Biochemist: We start with a 63-residue minibinder against chloramphenicol acetyltransferase.

The target sequence is: MVVFVHIASFTSITGGGEFLMEDFTGLSSGVRVFTGNEDYSGTYLTNPTVPSPYRIPTRSFVQIKKHAIVGANVVILPGVEIGEGAVIGANSLVTKNCKPWTVYFGSPAKAIKRRPSENILALENTLKAKVYDSMGNYIAKEKWS

The starting binder is: SVARFVLRMLRAGRIGFLDAPVPRADVDRIRRAARRRNYRFEEVPPSEPLEPGHVEIDITPAN

Here is the predicted structure of the unmutated complex.
């Protein structure tokens, strides 16, 4: 499988949970991905200097699905899936799953419009034909003309 | 961390073309993991200012 993934500077992934990025995804500069939380229920002490069993953080996940774009300085909370082709505008706070091919913006992020998929999927197919030969073997990048 | 994400992707064999900044202290570990999986590893000039102590790396499939 070919994965075209970019992570820009000053971007962090923390929280101890799982993090996945699929093909054709990118995190712009300064993105904060949180895959886990302190326990906010009032049952346990918090922060990383406190030892177990007095601190029990929740481990969760974040998933960035194929073709999703995460704008600069976006904050993503634990338990969030950014749907295929979704766009998250800069400085947004993502608290819930984002629908596929939908543009989100704000704090908390809300859907503001749809993102057309047809040309993006067609370009993906064209590029994959250059990346792999008919047998599924990788073709060297310098030959992708 | 970004470094741990990169290592997990390498272990899973899911790297195609990845460009990311990582701490210099993690470079040797990532390079060895990439070499073990037959990936090309390069330190590249950064396209933007990086955090102190970070380098930009490219990981791509080998021929």
């Amino acid at each position: 499988m070919v994965v075209f993934v970019h992570i820009a500077s000053f971007t962090s992934i923390t929280g101890g949970g799982e993090f996945l990025m699929e093909d054709f995804t990118g995190l712009s500069s300064g993105v904060r991905v949180f895959t886990g939380n302190e326990d906010y229920s009032g049952t346990y002490l918090t922060n990383p200097t406190v030892p177990s069993p007095y601190r029990i953080p929740t481990r969760s996940f974040v998933q960035i699905k194929k073709h999703a774009i995460v704008g600069a300085n976006v904050v993503i909370l634990p338990g969030v899936e950014i749907g295929e082709g979704a766009v998250i505008g800069a400085n947004s706070l993502v608290t819930k799953n984002c629908k596929p091919w939908t543009v989100y913006f704000g704090s908390p992020a809300k859907a503001i419009k749809r993102r057309p998929s047809e040309n993006i999927l067609a370009l993906e197919n064209t590029l994959k034909a250059k990346v792999y030969d008919s047998m599924g073997n990788y073709i060297a990048k310098e030959k992708w003309s | 961390s970004v470094a741990r994400f990169v290592l997990r992707m390498l272990r899973a064999g899911r790297i195609g073309f990845l460009d990311a900044p990582v701490p210099r202290a993690d470079v040797d570990r990532i390079r060895r993991a990439a070499r073990r999986r037959n990936y090309r590893f390069e330190e590249v000039p950064p396209s933007e200012p990086l955090e102190p102590g970070h380098v930009e790396i490219d990981i791509t499939p080998a021929n």

How does it sit on the target?

Structural biologist: The binder's first strand pairs with a target strand, with binder Phe17 and Asp19 making backbone hydrogen bonds along target Val3, Val5 and Ile7. Phe5, on the binder's first helix, rests against target Ile7, Phe19, Leu20 and Met21, while a binder loop carrying Glu48 and Glu51 reaches target Ser9 and Phe10. All structures and outcomes here are computed, not measured.

Biochemist: Tell me if F5M with A20V and E48K compromises binding.

Structural biologist: Yes, predicted binding is compromised. Methionine replaces the ring on the hydrophobic patch, valine adds bulk beside target Ile7, and lysine replaces a glutamate that hydrogen-bonds to target Ser9 and Ser29. No reliable bound structure emerges, so the cause stays open.

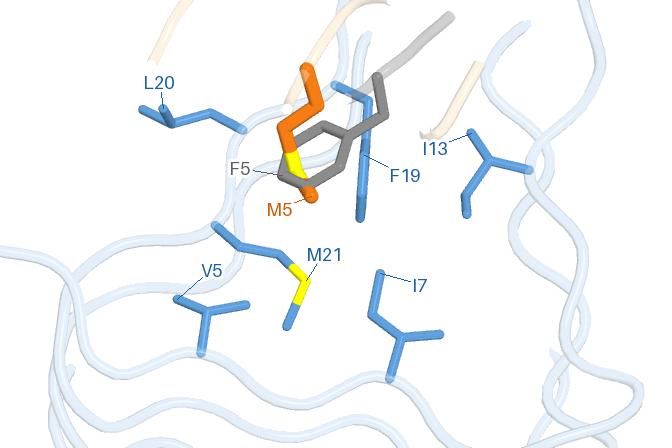
F5M is shown near target Ile7, Phe19 and Met21, with the old side chain gray, the new one orange and target residues blue. Dashes in these pictures mark polar contacts in a single prediction; the text follows the consensus of the predictions, so the two can differ.

Biochemist: Does the L18R and E51D variant bind more tightly or more loosely than the running best?

Structural biologist: More loosely, by prediction. Binder Leu18 lies against target Val5, and binder Glu51 against target Phe10. A charge beside valine or a shorter reach toward the ring could hurt, but the variant's placement is uncertain.

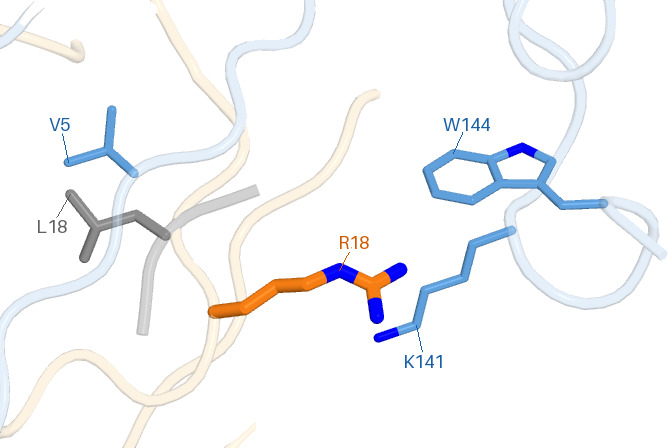
L18R is shown with target Val5, Lys141 and Trp144.

Biochemist: How does binding shift, if at all, with S1H and L18T?

Structural biologist: Predicted binding doesn't shift, so we keep the starting design. At the binder's tip, histidine loses serine's backbone bond to target Ile13. Binder Thr18 still contacts target Val5, suggesting that a smaller side chain with a methyl group suffices there.

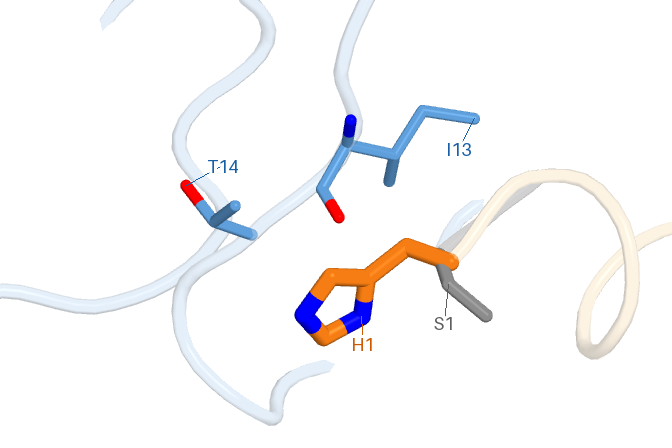
S1H appears beside target Ile13 and Thr14.

Biochemist: Is F5N with F17I an upgrade or a downgrade?

Structural biologist: A predicted downgrade, with no dependable complex. The binder gives up the helix ring on the hydrophobic patch and the strand ring against target Phe4, Tyr138 and Trp144. Polar asparagine seems poorly suited to that patch, though its effect isn't isolated.

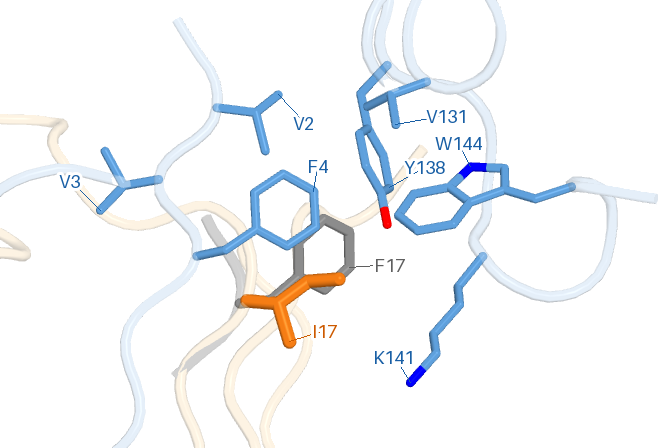
F17I is shown among target Phe4, Tyr138 and Trp144.

Biochemist: Help me understand how R14Q, D19E and A20R affect recognition.

Structural biologist: Modelled recognition suffers. Binder Arg14, in a loop, only grazes the target, but binder Asp19 hydrogen-bonds to target His6 and binder Ala20 touches target Ile7. Longer charged side chains may fit this paired strand badly, although their contacts can't be established.

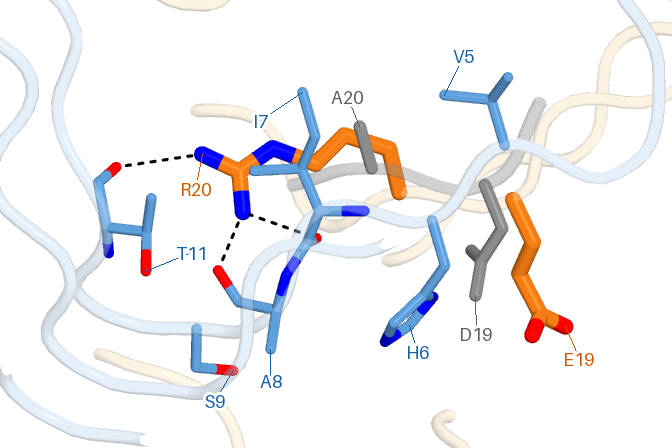
D19E and A20R appear alongside target Val5, His6 and Ile7.

Biochemist: Tell me if V2A, G16T and A20I compromise binding.

Structural biologist: They do in the prediction, which finds no convincing placement. Binder Val2 and Ala20 both touch target Ile7, and one shrinks as the other grows. Binder Gly16, just before the strand, makes a backbone bond to target Val3, and branched threonine might disturb that geometry.

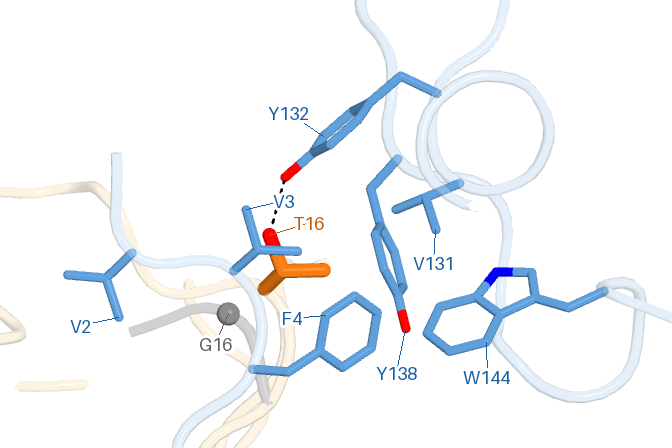
G16T is shown with target Val3, Phe4 and Tyr138.

Biochemist: Does the F17L, D19T and F41V variant bind more tightly or more loosely?

Structural biologist: More tightly, as modelled, and it becomes the running best. Binder Leu17 keeps the strand pairing and contact with target Phe4, but leaves Tyr138 and Trp144. Binder Thr19 rests against target His6 where aspartate hydrogen-bonded, and binder Arg14 gains a backbone bond to target Val3. Threonine's preference for strands may help. Binder position 41, in the second strand, has no lasting contact either way, and the credit can't be divided.

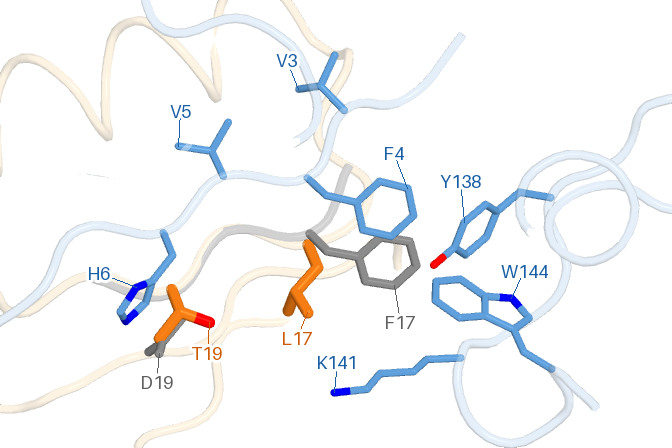
F17L and D19T appear with target Phe4, Val5 and His6.

Biochemist: How does binding shift with A12S and L17I?

Structural biologist: It stays level in the prediction, so neither is kept. Binder position 12, in the first helix, remains without a steady partner. Binder Ile17 adds contacts with target Lys141 and Trp144, to no evident benefit.

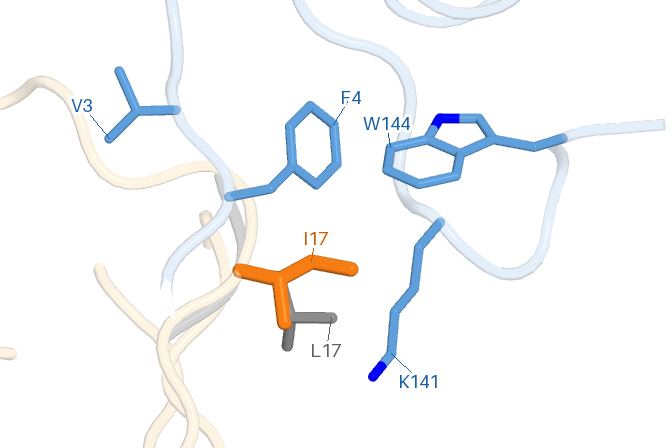
L17I is shown with target Phe4, Lys141 and Trp144.

Biochemist: Is P21I with R40Y an upgrade or a downgrade?

Structural biologist: A computed downgrade. Binder Pro21 fits against target Ile7, Ala8 and Ser9, and binder Arg40, in the second strand, forms a salt bridge with target Glu142. Tyrosine can't supply that charge and isoleucine may be too bulky, but there is no trustworthy structure to check.

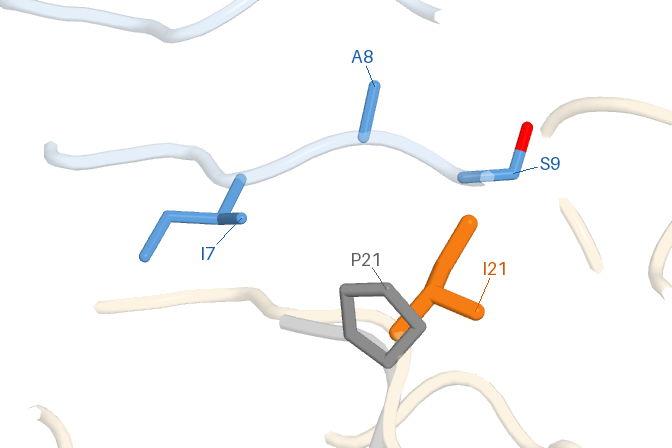
P21I appears beside target Ile7, Ala8 and Ser9.

Biochemist: What do E48F and E51S do to recognition?

Structural biologist: Recognition is predicted to suffer, and the docking becomes uncertain. In the binder's loop, phenylalanine can't reproduce glutamate's side-chain hydrogen bonds to target Ser9 and Ser29, while serine offers target Phe10 less surface. Either could matter.

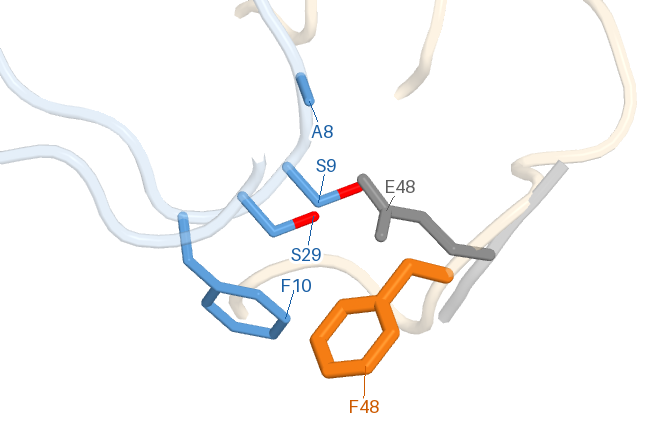
E48F is shown with target Ser9, Phe10 and Ser29.

Biochemist: Tell me if L17I with P21A compromises binding.

Structural biologist: It doesn't; it strengthens predicted binding, and both carry forward. Unlike proline, binder Ala21 has a backbone NH, and it forms a backbone bond with target Ile7. Binder Ile17 adds packing against target Val3, Tyr138 and Trp144, while nearby backbone bonds move from target Val3 toward Val2. Since L17I with A12S makes no difference, I suspect the extended strand pairing helps.

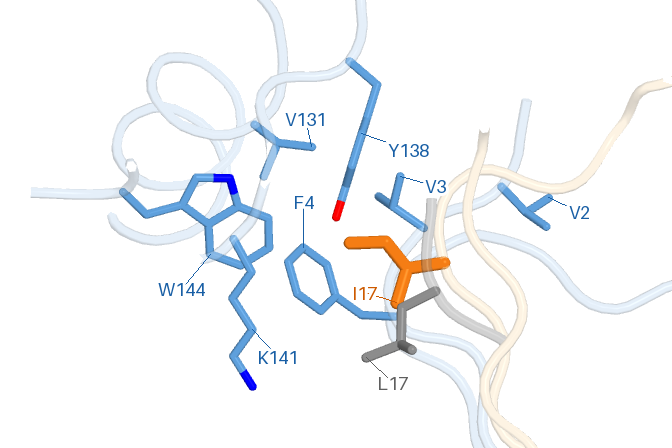
L17I appears among target Val3, Phe4, Tyr138 and Trp144.

Biochemist: Does the S1Q and G16V variant bind more tightly or more loosely than that?

Structural biologist: Far more loosely, by prediction. Binder Gln1 loses the backbone bond to target Ile13. Binder Val16 presses against target Val2, Phe4, Val131 and Trp144, and the neighbouring backbone bonds rearrange. Losing the Ile13 bond is tolerated in the S1H design, so crowding at glycine's site is the likelier problem, despite the added contacts.

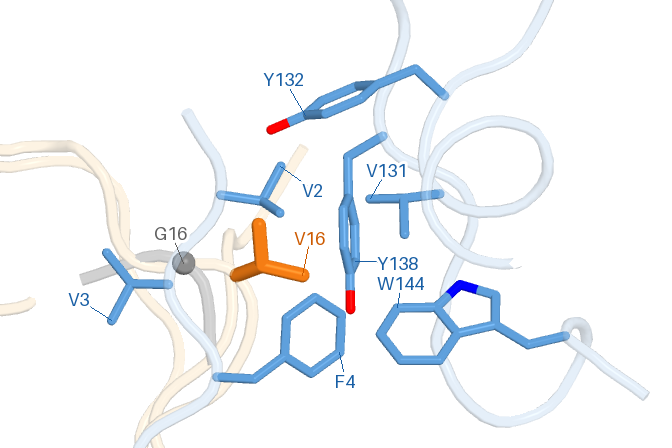
G16V is shown among target Val2, Phe4, Val131 and Trp144.

Biochemist: How does binding shift with V2P, R8P and G13N?

Structural biologist: It shifts downward in the model. Binder Pro2 still meets target Ile7, and binder positions 8 and 13 hardly engage the target before or after. However, binder Ser1 loses its backbone bond to target Ile13. The prolines may distort the first helix, especially at position 8, where a helical hydrogen bond needs the NH.

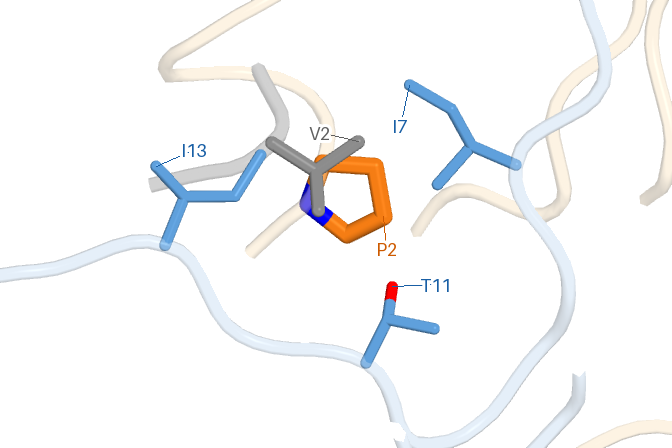
V2P appears near target Ile7, Thr11 and Ile13.

Biochemist: Is D58R with N63F an upgrade or a downgrade?

Structural biologist: A predicted upgrade, and the new running best. Binder position 58, in the third strand, has no stable contact in either form. The binder's terminal Phe63 brushes target Tyr138, Ile139 and Ala140, where asparagine brushed only Tyr138, and backbone bonds around binder Gly16 return to target Val3. Extra hydrophobic surface may help, but such light contacts explain little.

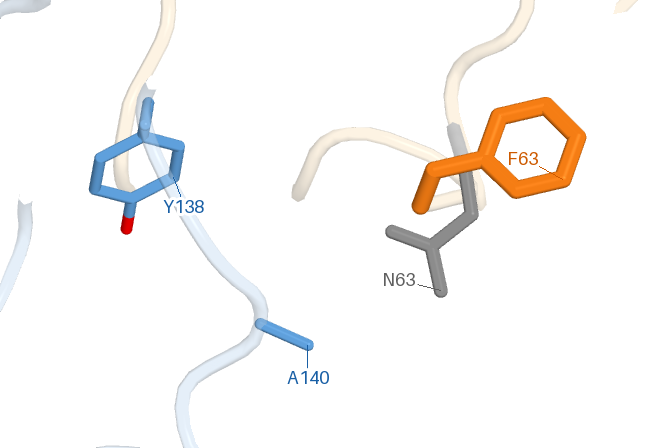
N63F is shown beside target Tyr138 and Ala140.

Biochemist: How do F5R and F63R affect recognition?

Structural biologist: Predicted recognition suffers badly, leaving no credible complex. Both binder rings give way to charged side chains. Binder Phe5 covers target Ile7, Phe19 and Met21, where burying arginine would probably be costly, though the terminal substitution may contribute.

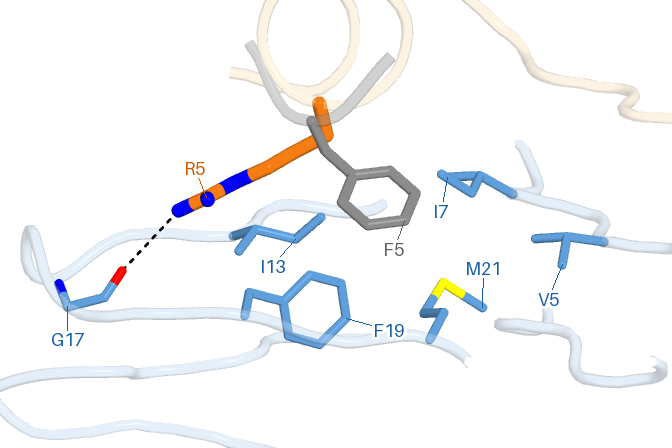
F5R appears with target Ile7, Phe19 and Met21.

Biochemist: Tell me if L18F, T19A and L50V compromise binding.

Structural biologist: Yes, severely, according to the prediction. Binder Phe18 gains packing against target Val5 and Ile7, as does the binder's loop residue Val50 against target Ser9. But binder Ala19 loses threonine's hydrogen bond to target His6, and nearby pairing slips from target Val3 toward Val2. Those changes may outweigh the packing.

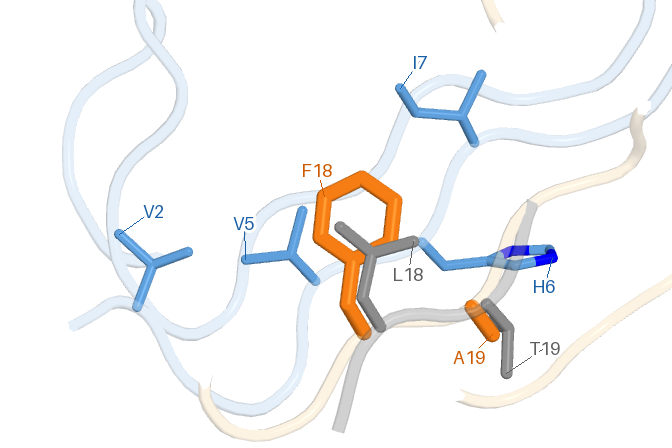
T19A and L18F are shown along target Val5, His6 and Ile7.

Biochemist: Does the A12S, R37N, N38G and E48D variant bind more tightly or more loosely?

Structural biologist: More tightly, as computed, and all four are kept. Binder positions 12, 37 and 38, in the helices and an adjoining loop, make no persistent contact. Binder Asp48 loses glutamate's hydrogen bond to target Ser9, but binder Pro49 gains one there, and binder Glu51 trades its bond with Ser9 for one to target Phe10's backbone. The loop may settle better, though the other substitutions could act through the fold.

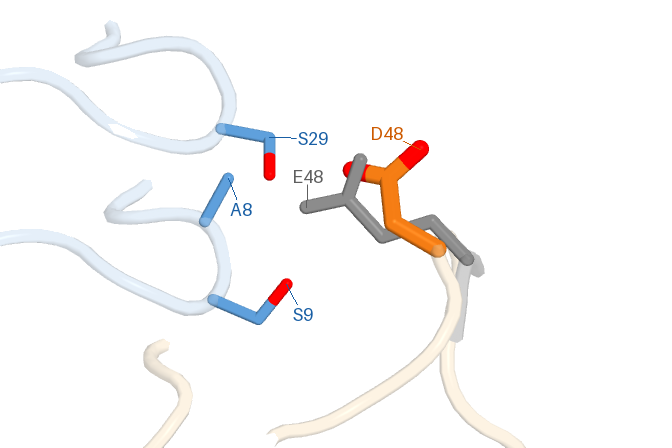
E48D appears near target Ala8, Ser9 and Ser29.

Biochemist: How does binding shift with F5M, M9L and G16I?

Structural biologist: Sharply downward in the prediction, with no reliable placement. Binder Met9, in the first helix, only skims target Val3, but binder Phe5 covers the hydrophobic patch and binder Gly16 bonds through its backbone to target Val3 and Tyr138. Removing the ring and crowding the glycine site are both plausible causes.

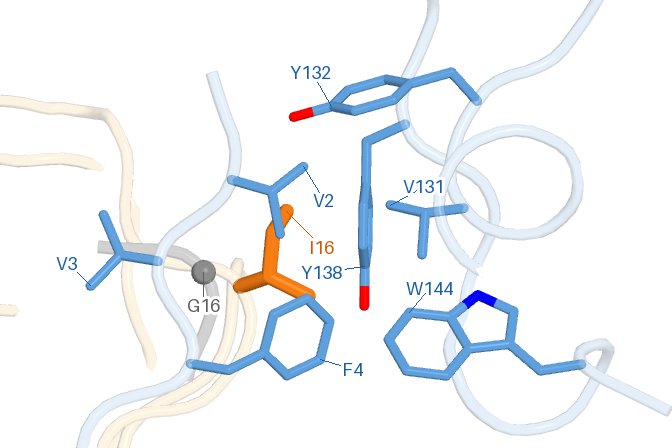
G16I is shown among target Val3, Phe4 and Tyr138.

Biochemist: Is G16V with T19Y an upgrade or a downgrade?

Structural biologist: A large predicted downgrade. Valine again puts a branched side chain at the entrance to the binder's strand, and bulky tyrosine replaces the threonine bonded to target His6. Both could upset the pairing, but the structure is too uncertain to tell.

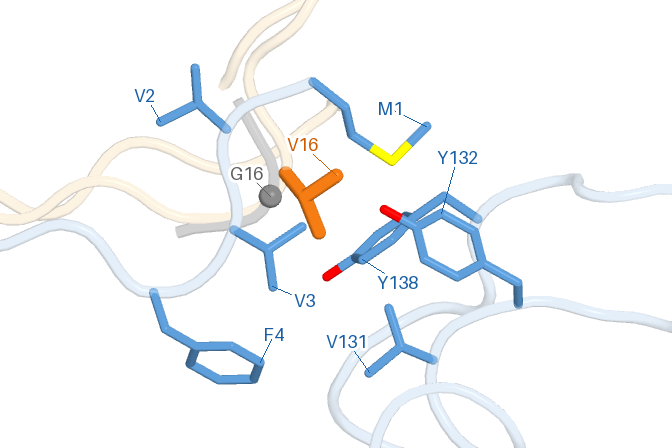
G16V appears with target Val3, Phe4, Val131 and Tyr138.

Biochemist: Which design comes out best overall?

Structural biologist: The one carrying A12S, F17I, D19T, P21A, R37N, N38G, F41V, E48D, D58R and N63F. Its predicted binding is far better than the starting design's, and its interface is confidently modelled.

Its sequence is: SVARFVLRMLRSGRIGILTAAVPRADVDRIRRAARRNGYRVEEVPPSDPLEPGHVEIRITPAF

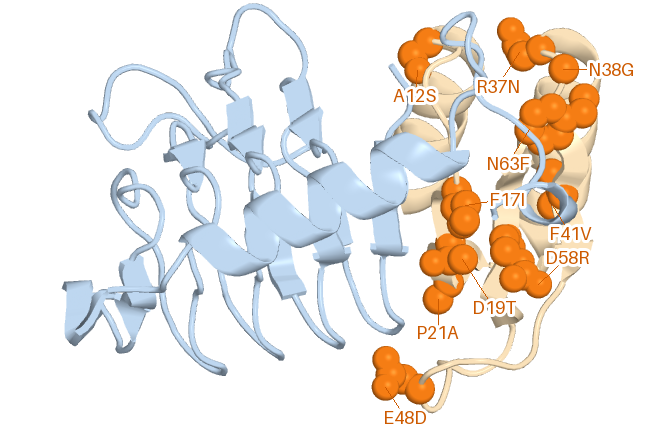
The whole final complex shows the target in pale blue and the binder in pale orange, with side chains that differ from the start as orange spheres.

Biochemist: So what does this target want from a binder?

Structural biologist: The predictions favor a strand paired along target Val3 to Ile7. On the binder, that means glycine at 16, a hydrophobic residue such as isoleucine at 17 against target Phe4, threonine at 19 beside target His6, and alanine at 21 with its backbone free to bond. They also favor binder Val2 against target Ile7, and aromatic Phe5 over target Ile7, Ile13, Phe19 and Met21. At the edges, binder Pro49 and Glu51 hydrogen-bond to target Ser9 and Phe10, while binder Pro61 and Phe63 offer nonpolar surface to target Tyr138.

Because the substitutions come in groups, the rules for single positions are inferences. Still, the predictions argue against branched side chains at binder position 16, losing the ring at 5, extra bulk at 20 and prolines in the first helix. They favor preserving the strand pairing and the helix's hydrophobic contact over simply adding larger side chains.